# Mutating a minibinder against a UspA domain-containing protein

The target is a UspA domain-containing protein from Streptosporangiales.

Target sequence: MDHDLPGGARLIVGVDETPASRWALAWAIGAARLHRMALVAVHVSRAPVHPFPEALPVQNTIRAGEEARCADLVAGVFDDVAGGMPDDLTTVVAGRVGDPGYHLVDLAREGDLLVLGRSRRGLFSRMFLPSTSMYCARHARTTVVIVQQPSPPDEPELSGERAKRFWSRRDL

Starting binder sequence: NLLEDLKQGFTLLEVVDRDGKIIALDVTDDDEDFDAAFERLYDIQAEAADGGIEFFLVDIPPSAARQ

Predicted complex (target, then binder):
Amino acid sequence: MDHDLPGGARLIVGVDETPASRWALAWAIGAARLHRMALVAVHVSRAPVHPFPEALPVQNTIRAGEEARCADLVAGVFDDVAGGMPDDLTTVVAGRVGDPGYHLVDLAREGDLLVLGRSRRGLFSRMFLPSTSMYCARHARTTVVIVQQPSPPDEPELSGERAKRFWSRRDL
Amino acid sequence: NLLEDLKQGFTLLEVVDRDGKIIALDVTDDDEDFDAAFERLYDIQAEAADGGIEFFLVDIPPSAARQ
């Protein structure tokens, strides 16, 4: 009721278990708080490995199970980054199955901000440029932000400390 | 397709440092040029990050940009 963001500005962040994604989620939580946006955290699992059985109910069950696993992954990343779901922020956790770029672009609507993390790679990683980032940047109808973590410790930090360091000059 | 590229307007690509300063910028109105511009700015972001936190912002010009 009270924390409605009418006109629908949402921050949609793509999440997986990579350090870059954890950084992007930490950044997104801080940004959503600062700008009073709803946060939509999404993991998209690649297409199912099984060929089609002829029975449609089996196919729907497999998809629903995989989507629940994706949502559980996102909840786990929130635990790592923020110690759980923020209680001062409207937050939606979602799982999808299929192409990550397609689903992220499909979820984003006018007025939203789409946020993705970037792993730190040298020139050799150009052969492995994440196609999801380019696809989203090319096709989204919204602003896309690709967040690069600073020179990282390879170990995790306390969740929120990195987001606060970025925004610390604003404090409250 | 040339006509559709013109109708789509322009896409702004920026690399922005942690102080909000734009350190690289490109504007593209062609889907074929987009990939090259994106890759160039993506590489600039990687090189700049040795000095701090950087953003790579892709912004689709709003319809109002055609006024």

All structures and binding effects described here come from computation, and none has been measured.

## Design 1: D31K

Q: Is D31K a neutral change to the starting binder, as far as binding goes?

A: No, it is predicted to be highly detrimental. Binder D31, on helix 2, packs against target R138, forming a salt bridge and a backbone hydrogen bond with it. With lysine there, no reliable complex emerges, plausibly because one positive charge now faces another. The starting binder remains the template, meaning the best design so far and the basis for the next.

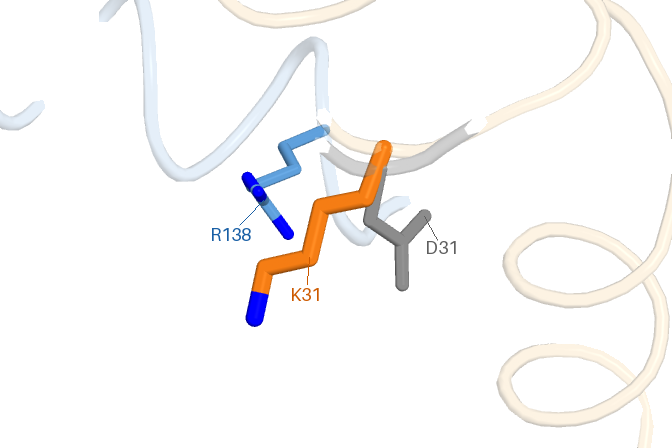
D31K overlaid on the template's pose, with the old side chain in gray, the new one in orange and target R138 in blue. Throughout, dashed lines are the polar contacts of just the one model drawn; a bond that most other predictions lack is treated as absent in the text.

## Design 2: D35W

Q: Does D35W favor or disfavor binding to the target?

A: It strongly disfavors predicted binding. One helical turn from D31, binder D35 also forms a salt bridge with target R138 and rests against target M134. The tryptophan variant cannot be placed on the target with confidence. Losing the charge and adding a bulky ring could both contribute. The template keeps D35.

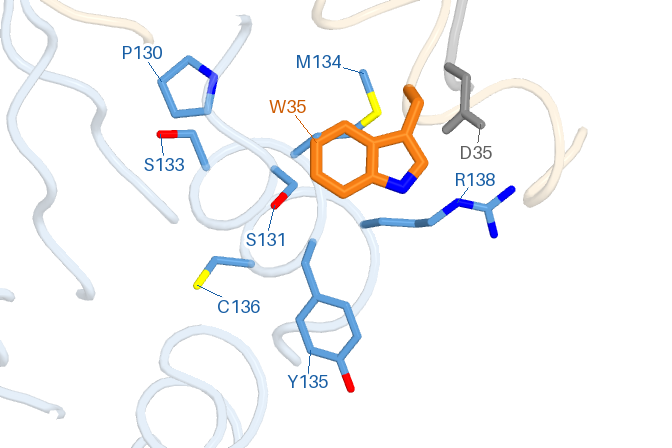
D35W overlaid on the template's pose, among target residues including S133, M134 and R138.

## Design 3: F38W

Q: What's the verdict on F38W?

A: Unfavorable, with much weaker binding expected. Binder F38 projects from helix 2 into a mostly nonpolar patch formed by target S133, M134, A137 and I146. Tryptophan is also aromatic, yet it yields no dependable binding pose, which suggests that the patch has little room for a larger ring. F38 stays.

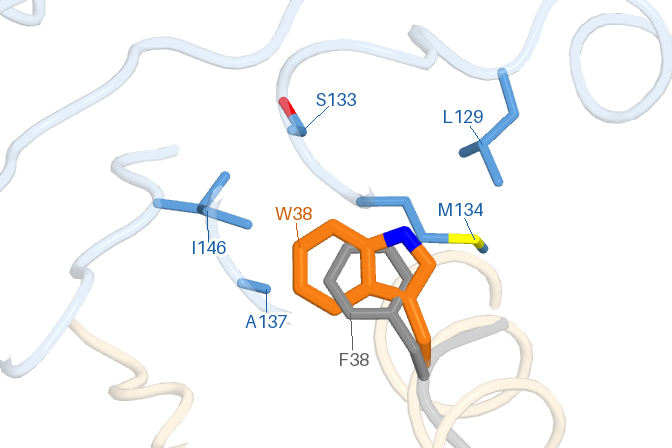
F38W overlaid on the template's pose, beside target L129, S133, M134, A137 and I146.

## Design 4: F34Y, F55P and L57K

Q: How do F34Y, F55P and L57K alter the interaction with the target?

A: The modelled interaction is greatly diminished. In the template, binder F34 on helix 2 lies against target A137 and R138. Binder F55, in a loop, covers target W27, V145 and V147, while binder L57 on strand 3 also meets V145.

The variant has no convincing bound arrangement. Tyrosine adds a hydroxyl, proline removes an aromatic ring and restricts the backbone, and lysine puts a charge against a nonpolar surface. Any of these could be responsible, and none is kept.

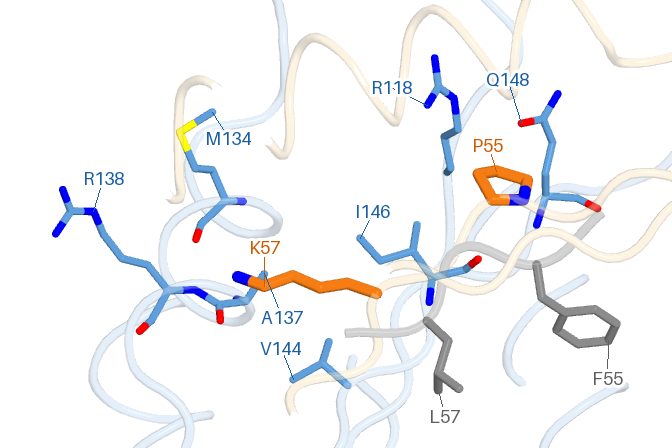
F55P and L57K overlaid on the template's pose, with target residues including V144, I146 and Q148.

## Design 5: D5L

Q: Would the binder bind better or worse after D5L?

A: Better, according to the prediction. Binder position 5 is on helix 1, and neither aspartate nor leucine makes lasting contact with the target. The pose shifts, however. Binder E14 gains a salt bridge with target R169, and binder V16 settles against the same arginine. Less favorably, binder R18 approaches the like-charged target R162.

The benefit seems indirect, perhaps arising because leucine suits a helix better than aspartate does. The D5L design becomes the template.

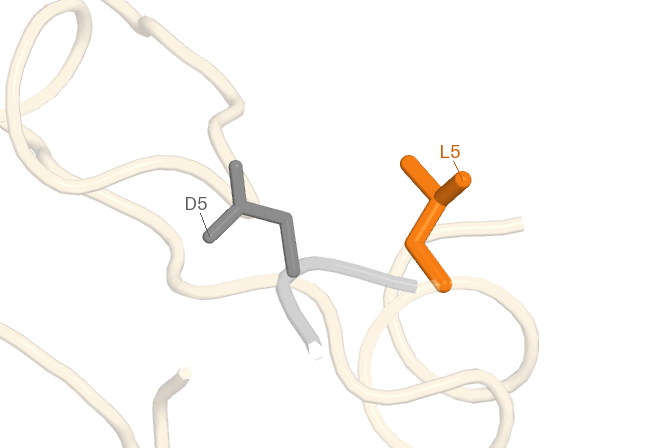
D5L with the previous binder overlaid on the new pose and no target residue near enough to show.

## Design 6: L6D and P61I

Q: Is the variant with L6D and P61I a stronger binder than the template, or a weaker one?

A: A weaker one, as computed. Neither binder position 6 on helix 1 nor loop position 61 consistently touches the target, before or after, so contacts do not explain the loss. An effect on the binder's own fold is possible. Both mutations are dropped.

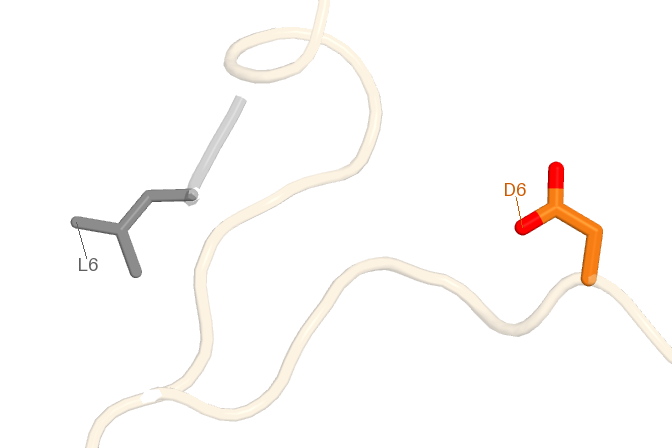
L6D with the previous binder overlaid on the new pose and no target residue within drawing range.

## Design 7: E39D

Q: Is E39D neutral for binding?

A: Yes, it is predicted to be about neutral. Binder E39 on helix 2 leans on target M134, which the shorter aspartate only grazes. Binder Y42 also loses its packing against target P130. Neither contact appears decisive here, and the template retains E39.

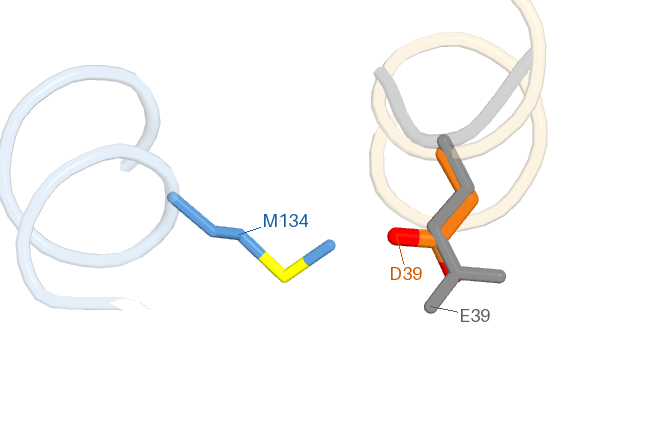
E39D next to target M134.

## Design 8: D43K, A46E and R66A

Q: Do D43K, A46E and R66A together favor or disfavor binding?

A: They do neither to any clear degree in the prediction. Binder A46 on helix 2 only brushes target R118, R120 and Q148, whereas glutamate packs against R118 and forms a salt bridge with it. Binder positions 43 (helix 2) and 66 (helix 3) have no persistent target contact in either form.

The new charge pair may barely repay the cost of displacing water, or the other mutations may offset it. The template is unchanged.

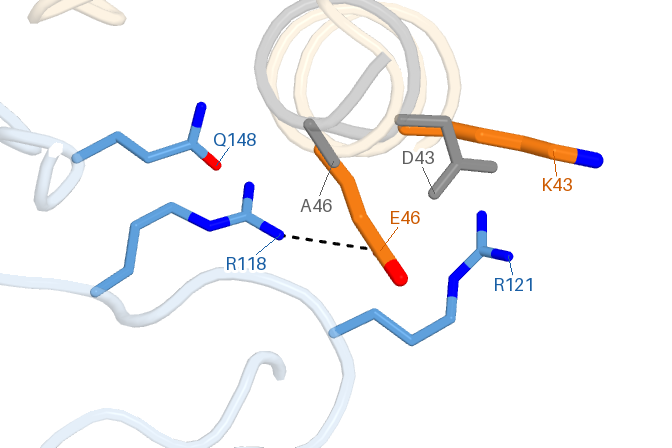
A46E and D43K with target R118, R121 and Q148.

## Design 9: E14N, D35E and D43S

Q: What's the verdict on E14N, D35E and D43S?

A: Neutral, with predicted binding essentially unchanged. On binder strand 1, E14N reduces a salt bridge with target R169 to a glancing contact. Binder E35 preserves the aspartate's interactions with target M134 and R138 and adds packing against R138, while binder D31 loses its own packing and salt bridge there. Binder position 43 still has no regular partner.

Unlike tryptophan, another acid seems acceptable at position 35, although gains and losses may be cancelling. These mutations are not carried forward.

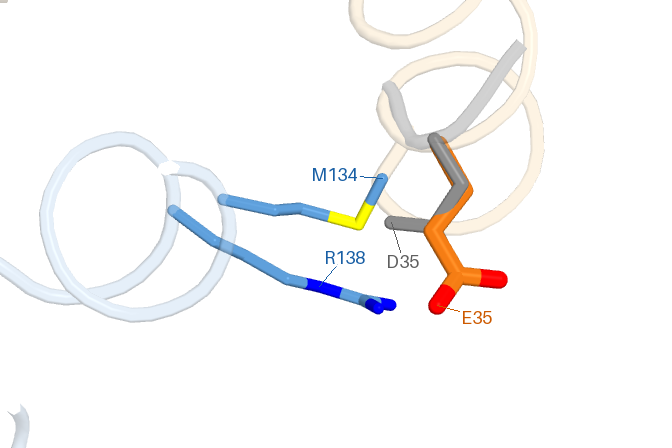
D35E beside target M134 and R138.

## Design 10: V27A and L57V

Q: How do V27A and L57V alter the interaction between binder and target?

A: The computed interaction is enhanced. In this template, binder L57 on strand 3 makes only faint contact with target V144. Valine instead packs against target V145 and F166, and binder I53 gains a backbone hydrogen bond to target Q148. Binder position 27, on strand 2, has no stable target contact with either side chain.

Valine's branched shape suits strands and may seat this one better in the current pose, but its effect cannot be separated from that of V27A. Both enter the template.

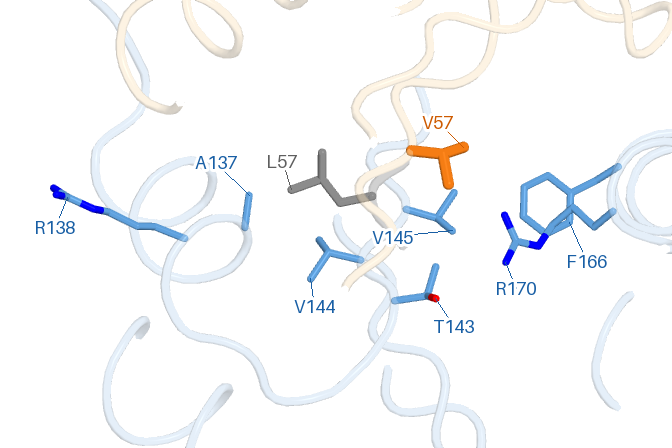
L57V among target residues including V144, V145 and F166.

## Design 11: F56V and D59K

Q: Would the binder bind better or worse after F56V and D59K?

A: Neither, as binding is expected to be similar. Both positions are on binder strand 3. F56 packs against target I146 and pairs with its backbone, whereas V56 rests on target V145. Binder D59 has a hydrogen bond to target T143 and a salt bridge with target R170, whereas K59 bonds to the backbone of target A137, R138 and A140.

The pose shifts too. Binder F55 leaves target W27 and takes over the pairing with I146, binder E54 moves onto W27, and binder I53 and E54 lose their backbone bonds to target Q148. The exchanges appear to balance, and the template stays as it is.

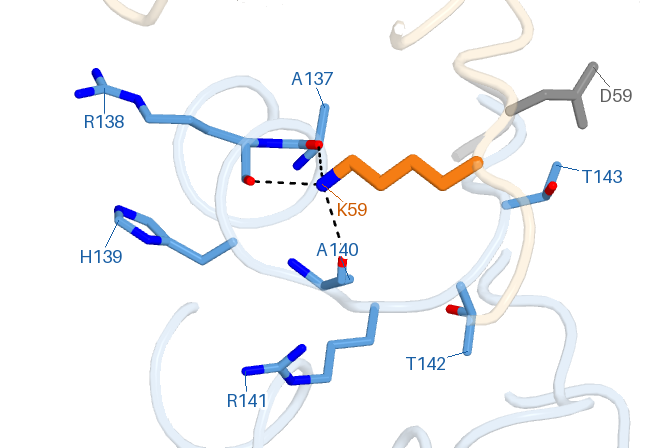
D59K with target residues including A137, R138, A140 and T143.

## Design 12: Y42Q and V58S

Q: Do Y42Q and V58S make a stronger binder than the template, or a weaker one?

A: A far weaker one, by prediction. Binder Y42 on helix 2 lies against target R118 and P130, with a backbone hydrogen bond to R118. Binder V58 on strand 3 touches target A137 and pairs with the backbone of target V144.

No trustworthy pose is found for the variant. Both replacements are smaller and more polar, so lost packing is a likely cause, though either could dominate. Neither is kept.

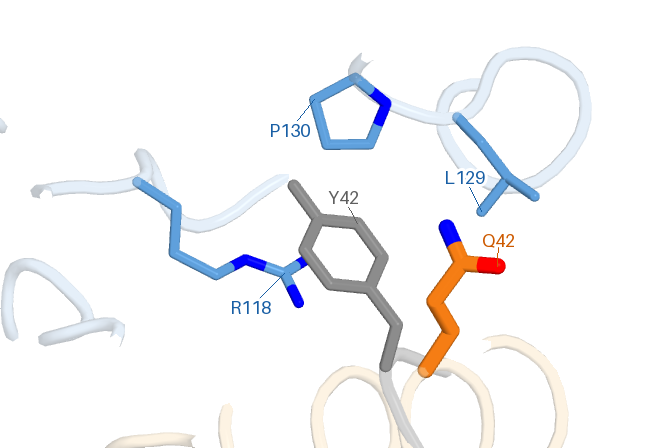
Y42Q overlaid on the template's pose, near target R118, L129 and P130.

## Design 13: F55V, V57L and D59K

Q: Is the combination of F55V, V57L and D59K a neutral change?

A: No, it is predicted to be beneficial. Binder F55 covers target W27, V145, V147 and F166, while its replacement only skims target I146. Binder position 57, a leucine again, trades target V145 and F166 for packing and backbone pairing with I146. Binder K59 gives up the aspartate's links to target T143 and R170. It instead hydrogen bonds to the backbone of target A137, A140 and T142, packs against target A137 and V144, and pairs with the V144 backbone.

In effect, strand 3 slides by one residue: binder F56 inherits the patch around target W27, L57 takes over from F56, and K59 from V58. In the shifted pose, binder A49 meets target Q148 and pairs with target S151, and binder E54 bonds to target W23. Binder Q45 and I53 lose backbone bonds to Q148, and Q45 no longer packs against target R118.

Lysine plausibly suits the exposed backbone carbonyls at the end of a target helix. Still, D59K brings no net gain alongside F56V, so the credit belongs to the combination, which becomes the template.

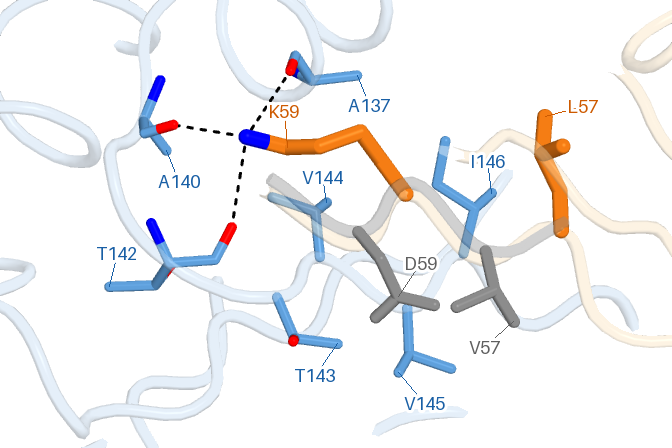
D59K and V57L with target residues including A137, A140, T142, V144 and I146.

## Design 14: E14R and Y42A

Q: Do E14R and Y42A favor or disfavor binding?

A: They heavily disfavor modelled binding. Binder E14 on strand 1 has no sustained target contact in this template, while binder Y42 still lies against target R118 and P130. The variant gives no well-defined complex.

As in design 12, losing the tyrosine ring accompanies a large drop. That points to Y42, although it is never mutated alone and the charge reversal at position 14 could contribute. The template keeps both residues.

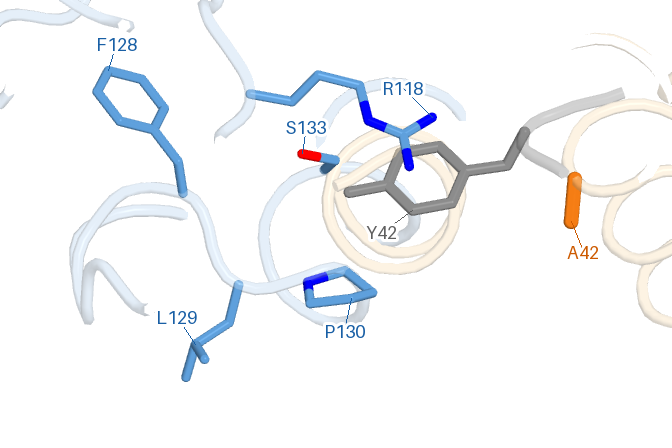
Y42A overlaid on the template's pose, with target residues including R118, L129 and P130.

## Design 15: G20P, G52N and V55E

Q: What's the verdict on G20P, G52N and V55E?

A: Unfavorable, with far weaker binding predicted. All three sit in binder loops. G20 has no regular target contact, G52 lightly touches target P150 and S151, and V55 just reaches target I146.

Such slight contacts hardly explain why the variant lacks a credible pose. The loops may need backbone angles that glycine allows, or glutamate may be poorly suited to nonpolar surroundings. All three mutations are dropped.

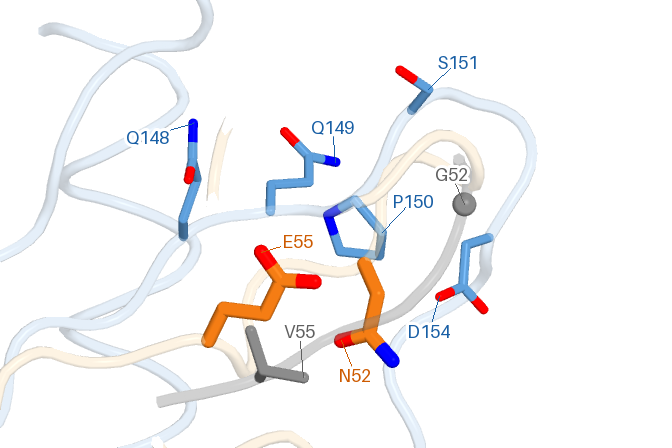
G52N and V55E overlaid on the template's pose, near target Q148, Q149, P150, S151 and D154.

## Design 16: D31E

Q: How does D31E alter the interaction with the target?

A: It leaves the predicted strength about the same. On binder helix 2, glutamate keeps the salt bridge with target R138 but loses the aspartate's packing and backbone hydrogen bond. Taken with D31K, this suggests that charge matters more here than side-chain length. D31 stays in the template.

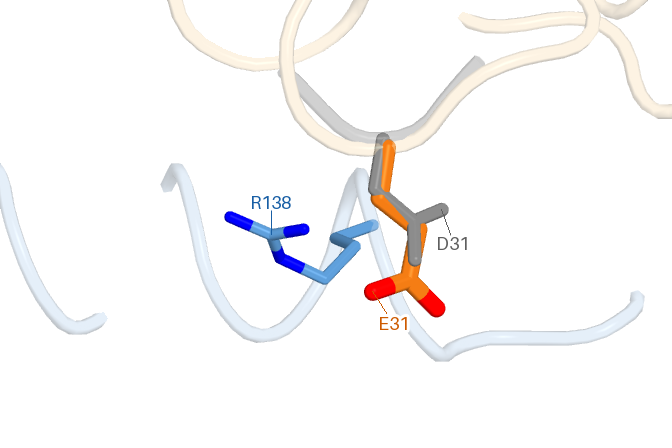
D31E facing target R138.

## The final design

Design 13 is the best overall, with predicted binding far better than that of the starting binder. It carries D5L, V27A, F55V and D59K, with position 57 back at its original leucine.

Final binder sequence: NLLELLKQGFTLLEVVDRDGKIIALDATDDDEDFDAAFERLYDIQAEAADGGIEVFLVKIPPSAARQ

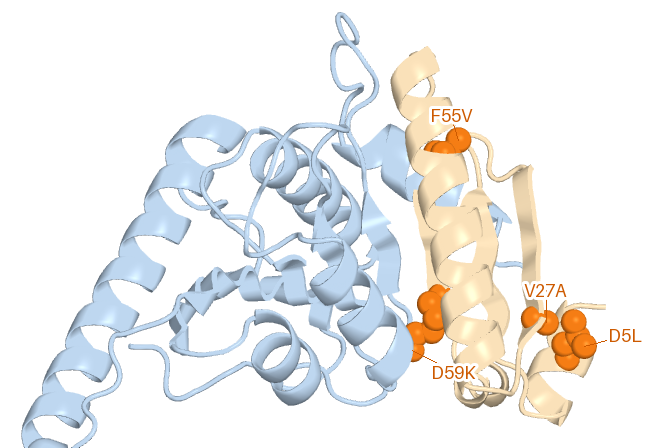
The whole final complex, with the target in pale blue, the binder in pale orange and side chains that differ from the start as orange spheres.

## What this target wants from a binder

The predictions favor a helix that combines acids with aromatic rings. Binder positions 31 and 35 offer negative charge to target R138, and either aspartate or glutamate appears acceptable. Binder F34 and F38 cover the surface around target A137, Y42 lies against target R118 and P130, and Q45 hydrogen bonds to target R118 and I146.

They also favor a largely nonpolar strand paired with the target's own. Binder F56 covers target W27, V145 and V147, while binder L57 and V58 meet target I146 and V145. With valine at 55 and leucine at 57, binder K59 pairs with target V144 and reaches the backbone around target A137. Away from the interface, leucine is preferred to aspartate at binder position 5.

The predictions argue against lysine at binder position 31 and tryptophan at 35 or 38. With less certainty, because the mutations come in groups, they also discourage removing the Y42 ring, putting proline or polar side chains in place of the nonpolar residues from 55 to 58, and replacing the loop glycines at 20 and 52.